Engineer: The target is the Late embryogenesis abundant protein LEA-2 subgroup domain-containing protein from a Gemmatimonadales bacterium.

Target sequence, possibly a single domain: MIRSVRLRSLGRTCTALAAAGLMTGCAALSSVAALRQVAFDLDGVTRVELAGVDLTRVRGYEDLSPLDAFRIGTALARGALPLEMVLDVRADNPGGNPEARLLALEWDLFLEGRRTVSGELSQALALPSGVSTQIPLLVRLELLEFFDGSARDLVNLAAGLAGVGGEPVAVRLDATPTVDTPIGPIRYPRPISMGSTVGSSGNLPRAP

Starting nanobody, numbered sequentially along the chain: EVQLVESGGGLVQAGGSLRLSCVASGINLSFEVMAWYRQPPGNERDWVATIFSSYIAYADSVKGRFTVSRDNAKNTLYLQMNSLEPEDTATYYCWDFTDNIWGQGTLVTVSS

The predicted pose of the binder on its target:
């Protein structure tokens, strides 16, 4: 629900489109007004690092080299277990739509049903008509703020994010895109929930 | 049943040395990421050292004075503490990070 600045932009954009697009007629404006929103979905997690150790292709704790287990254990001993992950978001602009631009993507990340960190992508990206556009989101968080457990449990959680093997971990991204269209910028009225709902959220340890 | 039992603590004068032991049962230490922690009186636990395989890391406050070693045949982890200072006074714990198992601790008191 855009109440002030965006309503003026939408009104001027619509007037300009009507004036410039009269050659295409009211059918073209009706087509724009009836256009499907750009669809957003999560293709997966393409990279996972825990305390600087790449877990993207690791199935679980038992697959770690001794050096990698040592690095993670030492970080845990120091009370910090930074997690970096790349979420691969897909924006699908249907073939009937004109070219659009993603202006902003506000998001909340949930791991195993637990709300963790939030962020915003503020980089404008072209969304060509009829094309799926990949939008990598780099997310950094301190895993120990949200989860507790042994090195085995925490490694297994992080390794399950990329879904190579072992026990799958549920990843959900609630995102609110702002998309620039011929009728002006449109901020989606509700967050779009993306990602896997398969999970064992009841089985993961929690910090007290 | 997994147990870690620390021993070797006691009273020592500043500048002295002690060797702590951590005997493990129910696990094989060579497959575990192990650590030494200490808890000074009235304070939170501080990390001292981590060992796994041939890799060892030390906290800056003990580097050069403390040495971690392991005897796999005895399934025992050691902490050799040299040049002890009053601020080294603490209960010392060994910790299995792989499976999150703690010992009961052994008290070290360093008098000036």
């Amino acid at each position: 629900m855009i109440r002030s600045v965006r309503l003026r932009s939408l009104g001027r954009t619509c007037t300009a489109l009507a004036a410039a697009g009269l050659m295409t007629g009211c059918a073209a404006l009706s087509s724009v007004a009836a256009l499907r929103q750009v669809a957003f979905d999560l293709d997966g997690v393409t990279r996972v690092e825990l305390a600087g150790v790449d877990l993207t292709r690791v199935r679980g704790y038992e697959d770690l080299s001794p050096l990698d287990a040592f690095r993670i254990g030492t970080a845990l001993a120091r009370g910090a277990l930074p997690l970096e992950m790349v979420l691969d978001v897909r924006a699908d602009n249907p073939g009937g739509n004109p070219e659009a631009r993603l202006l902003a993507l506000e998001w909340d990340l949930f791991l195993e049903g637990r709300r963790t960190v939030s962020g915003e992508l503020s980089q404008a990206l072209a969304l060509p008509s009829g094309v799926s556009t990949q939008i990598p989101l780099l997310v950094r968080l301190e895993l120990l703020e949200f989860f507790d457990g042994s090195a085995r449990d925490l490694v297994n959680l992080a390794a399950g994010l990329a879904g190579v093997g072992g026990e799958p971990v549920a990843v959900r991204l609630d995102a609110t895109p702002t998309v620039d269209t011929p009728i002006g910028p449109i901020r989606y009225p509700r967050p779009i929930s993306m990602g896997s709902t398969v999970g064992s959220s009841g089985n993961l340890p929690r910090a007290p | 049943e997994v147990q870690l039992v620390e021993s070797g603590g006691g009273l020592v004068q500043a500048g002295g040395s002690l060797r702590l032991s951590c005997v493990a049962s129910g696990i094989n230490l060579s497959f575990e990421v192990m650590a030494w922690y200490r808890q000074p009186p009235g304070n939170e636990r501080d990390w001292v050292a981590t060992i796994f395989s041939s890799y060892i890391a030390y906290a800056d406050s003990v580097k050069g004075r403390f040495t971690v070693s392991r005897d796999n045949a005895k399934n025992t982890l050691y902490l050799q503490m040299n040049s002890l200072e009053p601020e080294d006074t603490a209960t010392y714990y060994c910790w299995d990070f792989t499976d999150n198992i703690w010992g009961q601790g052994t008290l070290v008191t360093v008098s000036s």

Analyst: Every structure and outcome here is computed, and none is confirmed by experiment.

Engineer: Trial 1 makes two replacements in the nanobody, V33F and I51L. What happens?

Analyst: The pair is predicted to impair binding severely. V33 in CDR1 rests against the target's A69, while I51 in CDR2 only grazes the target's F70. The variant has no reliable placement. A phenyl ring may be too large beside A69, but neither replacement is tested alone.

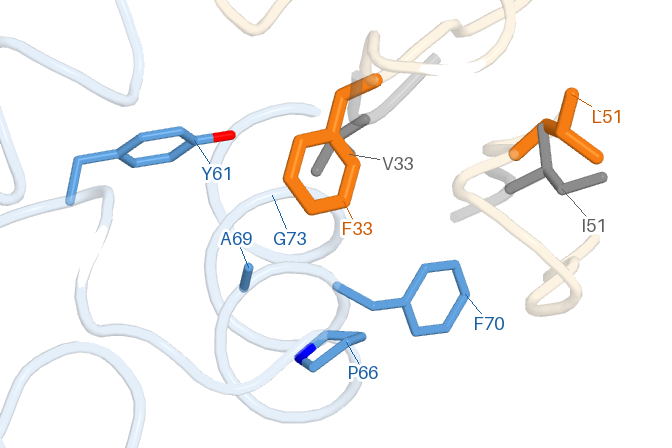
V33F and I51L near the target's A69, F70 and G73, with old side chains gray, new ones orange and target residues blue. The close-ups each come from a single predicted structure, whose polar contacts are dashed; the text goes by what most predictions agree on, which may be fewer bonds.

Engineer: What about T50H, in CDR2, for trial 2?

Analyst: It makes a far poorer predicted binder. The small threonine lies against the target's F70, and with histidine the model cannot settle on a complex. I suspect there is too little room for a ring.

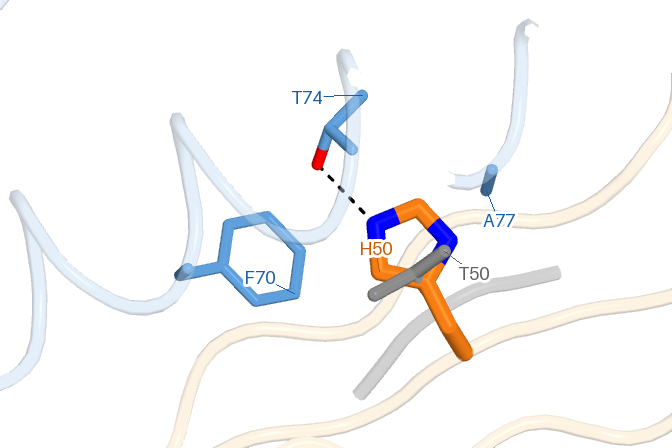
T50H with the target's F70, T74 and A77.

Engineer: Trial 3 combines T50S with Y55H.

Analyst: That is expected to hurt. S50 keeps the target's F70 and adds a hydrogen bond to its T74, and the binder's W95 reaches the target's A77. But where Y55 covers the target's P66, L67 and F70, histidine misses P66. Both side chains lose nonpolar surface, which may outweigh the gains.

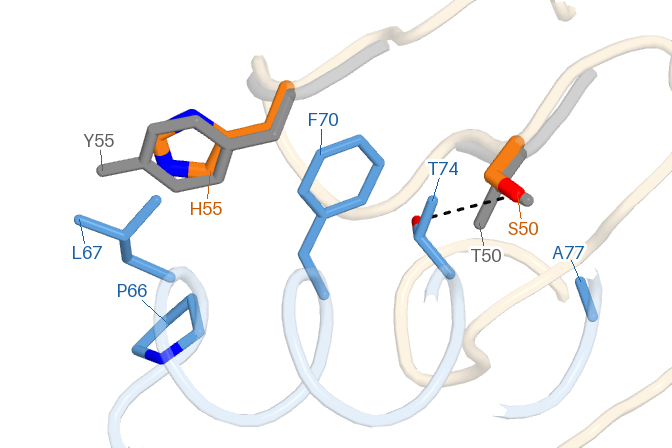
T50S and Y55H with the target's P66, L67, F70, T74 and A77.

Engineer: And F52V alone, in trial 4?

Analyst: Predicted binding is about the same. Valine reaches the target's P66, A69 and F70 just as phenylalanine does, so this CDR2 position seems not to need a ring. The starting design remains the running best.

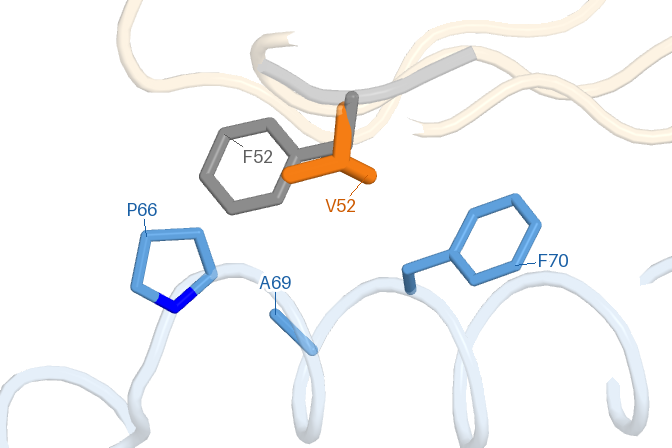
F52V with the target's P66, A69 and F70.

Engineer: Trial 5 puts two glutamates into CDR2, S54E and I56E.

Analyst: They are predicted to improve binding, and both enter the running best. Position 54 has no lasting contact before or after, and position 56 only brushes the target's F70 either way. The contacts don't explain the gain.

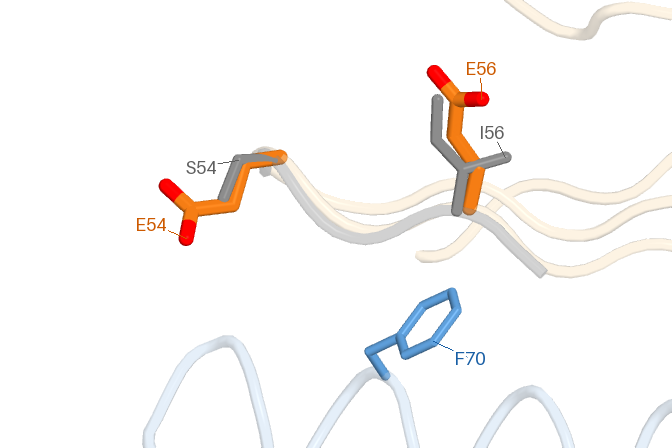
S54E and I56E with the target's F70.

Engineer: Trial 6 moves to CDR3 with F97Q.

Analyst: This is a better predicted binder and becomes the running best. F97 lies over the target's G73 and A77. Glutamine gives up A77 but stays against G73 and hydrogen bonds to its backbone, while the main-chain bond to the target's A151 survives. The binder's W95 also meets the target's L76. Glycine leaves a helix backbone accessible, which may suit a slimmer side chain with an amide.

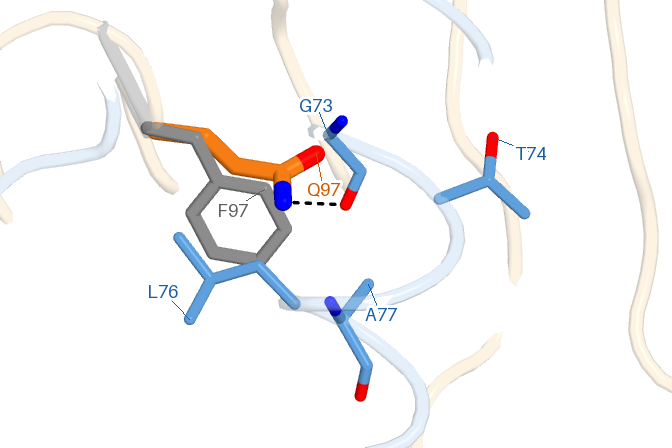
F97Q with the target's G73, T74, L76 and A77.

Engineer: How do Y58W and T98V fare in trial 7?

Analyst: They are predicted to impair binding. Either ring at CDR2 position 58 only skims the target's R78. In CDR3, V98 keeps the main-chain bonds to the target's S150 and R152 and touches its Y61 and R152, but lacks the hydroxyl for threonine's hydrogen bond to Y61. That loss is a plausible cause, though Y58W may contribute.

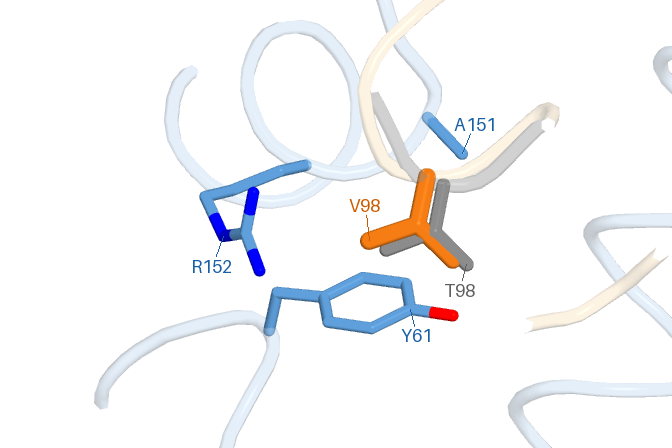
T98V with the target's Y61, A151 and R152.

Engineer: Trial 8 is N100D, also in CDR3.

Analyst: It is expected to make little difference, so N100 stays. Both side chains sit against the target's loop residues G149 and S150. They are similar in shape, and the added charge finds no new partner.

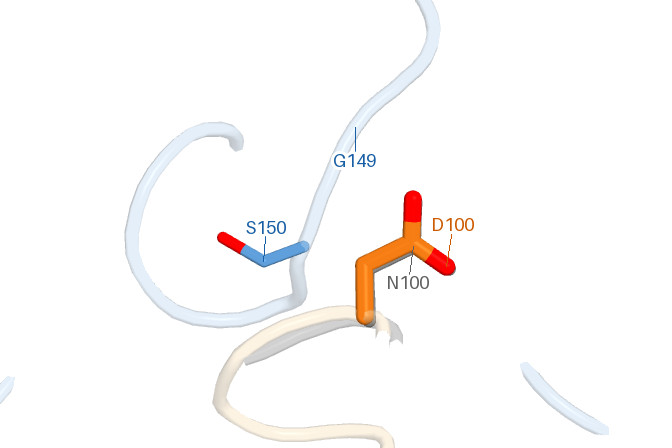
N100D with the target's G149 and S150.

Engineer: What does T50F do in trial 9?

Analyst: It is expected to hurt badly. Threonine's contact with the target's F70 gives way to a complex too uncertain to read. As with histidine, crowding by the ring is the likely reason.

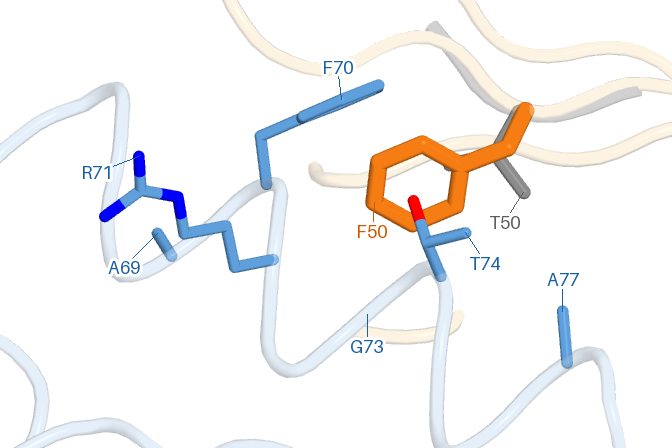
T50F laid onto the earlier design's pose, with the target's A69, F70, G73, T74 and A77.

Engineer: Trial 10 pairs T50I with I51F.

Analyst: Predicted binding hardly changes, and neither is kept. I50 touches the target's G73 as well as F70, while position 51 stays marginal. In exchange, the binder's W47 loses the target's T74, and its F52 loses F70. Isoleucine branches at the beta carbon like threonine, which may be why it is tolerated.

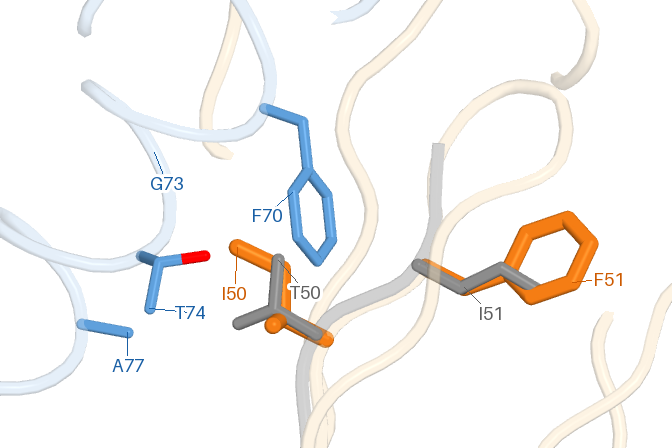
T50I and I51F with the target's F70, G73, T74 and A77.

Engineer: And S30A, in CDR1, for trial 11?

Analyst: It is predicted to be neutral, so the running best stands. Neither serine nor alanine engages the target consistently, leaving the hydroxyl no evident role there.

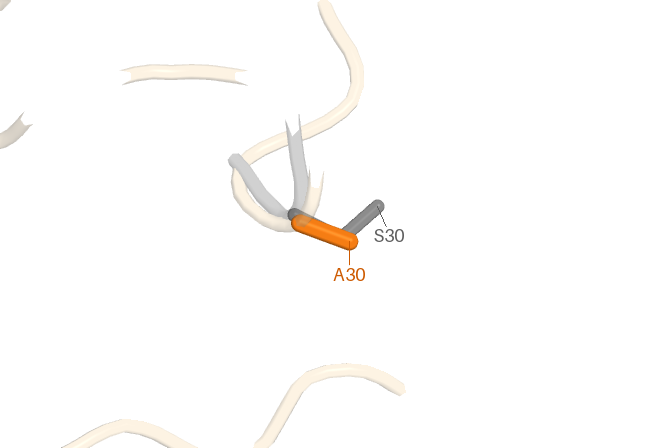
S30A, with no target residue near enough to be drawn.

Engineer: Trial 12 tries T50G with Q97Y.

Analyst: The result is a much poorer predicted binder, with no dependable arrangement on the target. Glycine removes the side chain that meets the target's F70, and tyrosine puts a ring where glutamine bonds to the target's G73. Either could be responsible.

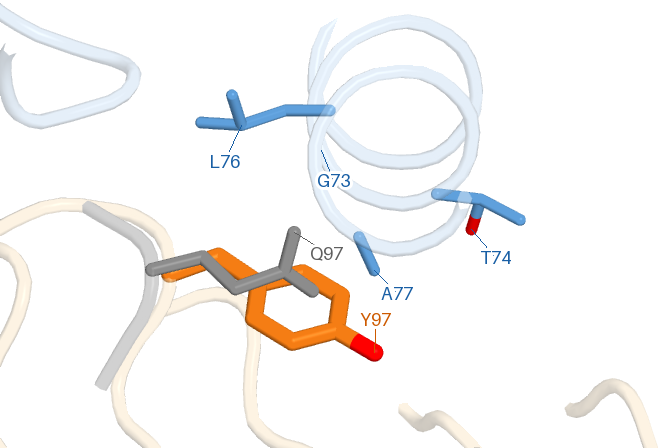
Q97Y with the target's G73, T74, L76 and A77.

Engineer: What about V33Y and Y58Q in trial 13?

Analyst: Together they are predicted to impair binding sharply. V33 touches the target's A69 and Y58 is at the fringe of its R78, but the variant's contacts are unresolved. This echoes trial 1 and suggests that rings fit poorly at 33, without isolating that effect.

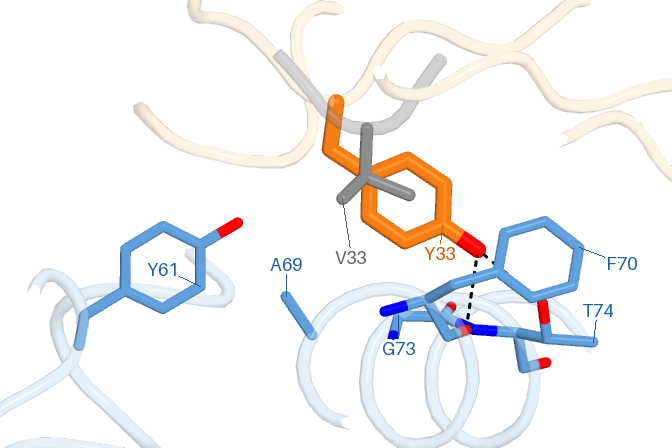
V33Y with the target's Y61, A69, F70, G73 and T74.

Engineer: Trial 14 changes F52L and Y55K.

Analyst: That is expected to hurt greatly. The original rings share the target's nonpolar patch of P66, L67, A69 and F70, and without them no convincing complex emerges. Since position 52 tolerates valine, I suspect the charged lysine more than the leucine.

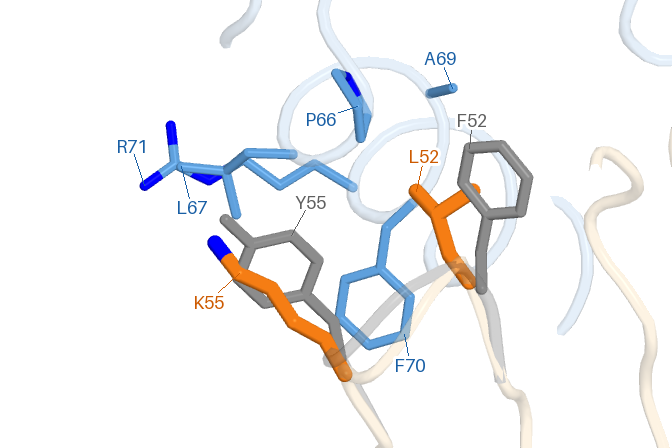
F52L and Y55K laid onto the earlier design's pose, with the target's P66, L67, A69 and F70.

Engineer: Trial 15 takes the same positions to F52V and Y55N.

Analyst: This is a far poorer predicted binder. Both residues retain only the target's F70, leaving its P66, L67 and A69 out of their reach. F52V alone is neutral in the starting design, which points to Y55N or to shrinking both together. Tyrosine's broad ring may hold this end of the interface in place.

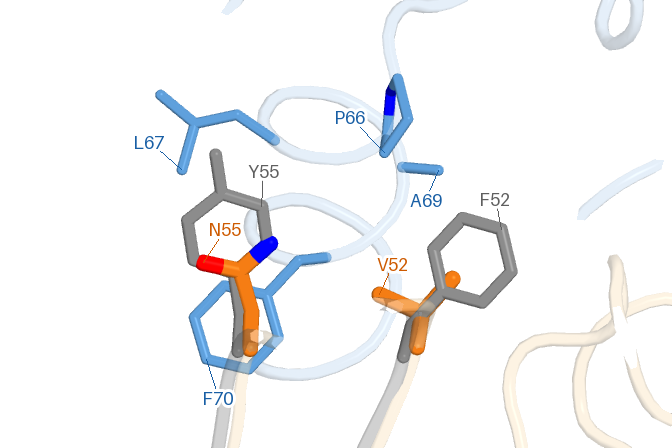
F52V and Y55N with the target's P66, L67, A69 and F70.

Engineer: How about T50S with N100S in trial 16?

Analyst: They are predicted to impair binding. S50 still meets the target's F70, and the binder's V33 now does too, but S100 keeps the target's S150 while losing G149. Both designs with serine at 50 fall back, so threonine's methyl may matter, though each carries a second replacement.

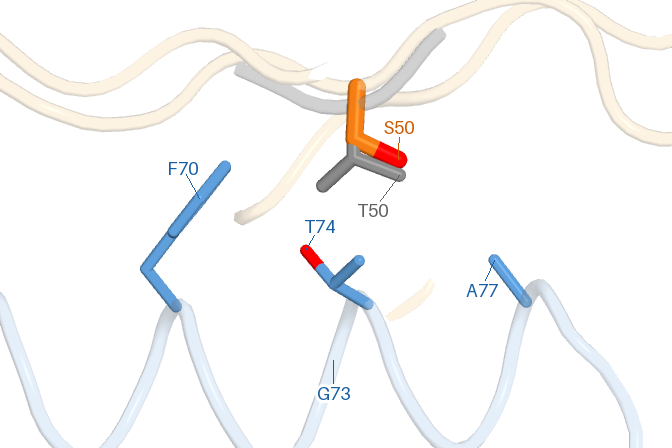
T50S with the target's F70, G73, T74 and A77.

Engineer: Trial 17 combines V33Y and T50E.

Analyst: The pair is expected to hurt heavily. Compact residues against the target's A69 and F70 become a large ring and a carboxylate, and the nanobody's position is left uncertain. Crowding or a buried charge could each account for it.

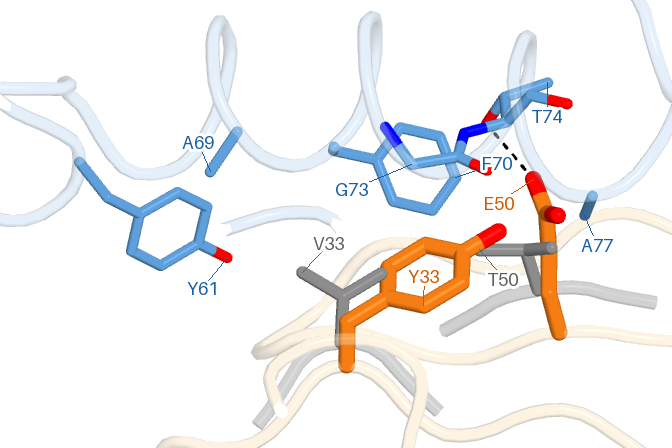
V33Y and T50E with the target's Y61, A69, F70, G73 and T74.

Engineer: And A57E with Q97V in trial 18?

Analyst: They are expected to help, and both join the running best. In CDR2, A57 touches only the target's F70, whereas glutamate also reaches its T74 and forms a salt bridge with its R78. V97 gives up the side-chain hydrogen bond to the target's G73 but nestles against G73 and L76, keeping the main-chain bond to A151. The binder's V33, T50 and T98 also gain contacts with the target's G73, T74 and A151, respectively. Charge pairing and a snugger fit are both plausible, and their shares can't be separated.

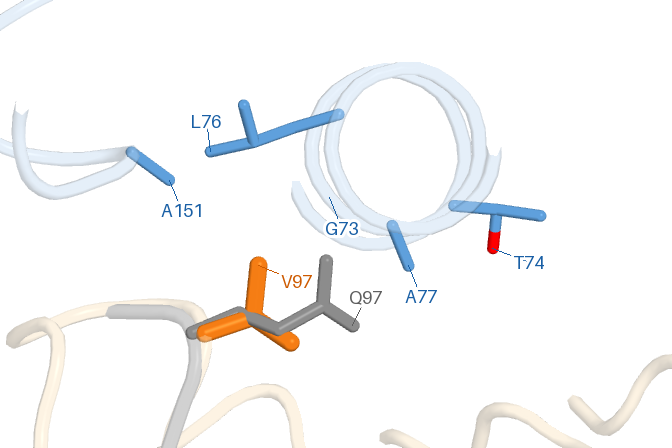
Q97V with the target's G73, T74, L76, A77 and A151.

Engineer: Which design is best overall?

Analyst: The one from trial 18, a far better predicted binder than the start, with a confidently modelled interface. It carries S54E, I56E, A57E and F97V.

Its sequence is: EVQLVESGGGLVQAGGSLRLSCVASGINLSFEVMAWYRQPPGNERDWVATIFSEYEEYADSVKGRFTVSRDNAKNTLYLQMNSLEPEDTATYYCWDVTDNIWGQGTLVTVSS

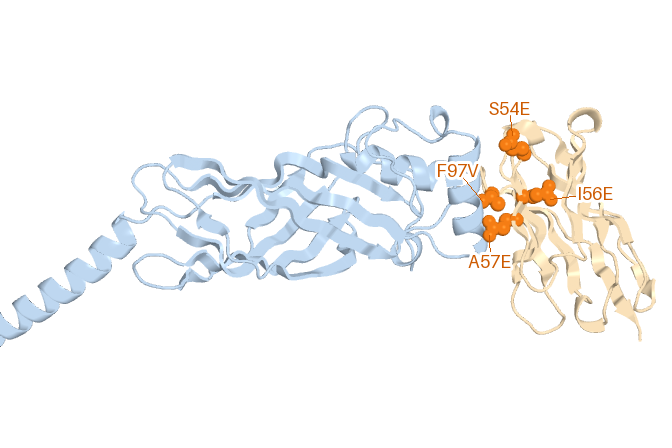
The final complex, with the target pale blue, the binder pale orange and side chains that differ from the start as orange spheres.

Engineer: So what does this target want from a binder?

Analyst: The predictions favor close, largely nonpolar cover of its helical surface from P66 to R78. On the binder, that means compact V33, a beta-branched residue such as threonine at 50, a hydrophobic residue at 52 and tyrosine at 55. Framework residues Y37 and W47, never varied, meet the target around A77, with Y37 bonding to its backbone. The best design has glutamate at 57 facing the target's R78, and glutamates at 54 and 56 whose benefit is unexplained.

In CDR3, the predictions favor glutamine or valine over phenylalanine at 97. The best design also keeps main-chain bonds to the target's S150, A151 and R152, T98's hydrogen bond to its Y61, and D99's salt bridge to its R152.

The clearest thing to avoid is a ring at 50. On the evidence of paired replacements, the predictions also disfavor rings at 33, serine, glycine or glutamate at 50, giving up Y55, and losing the hydroxyl at 98.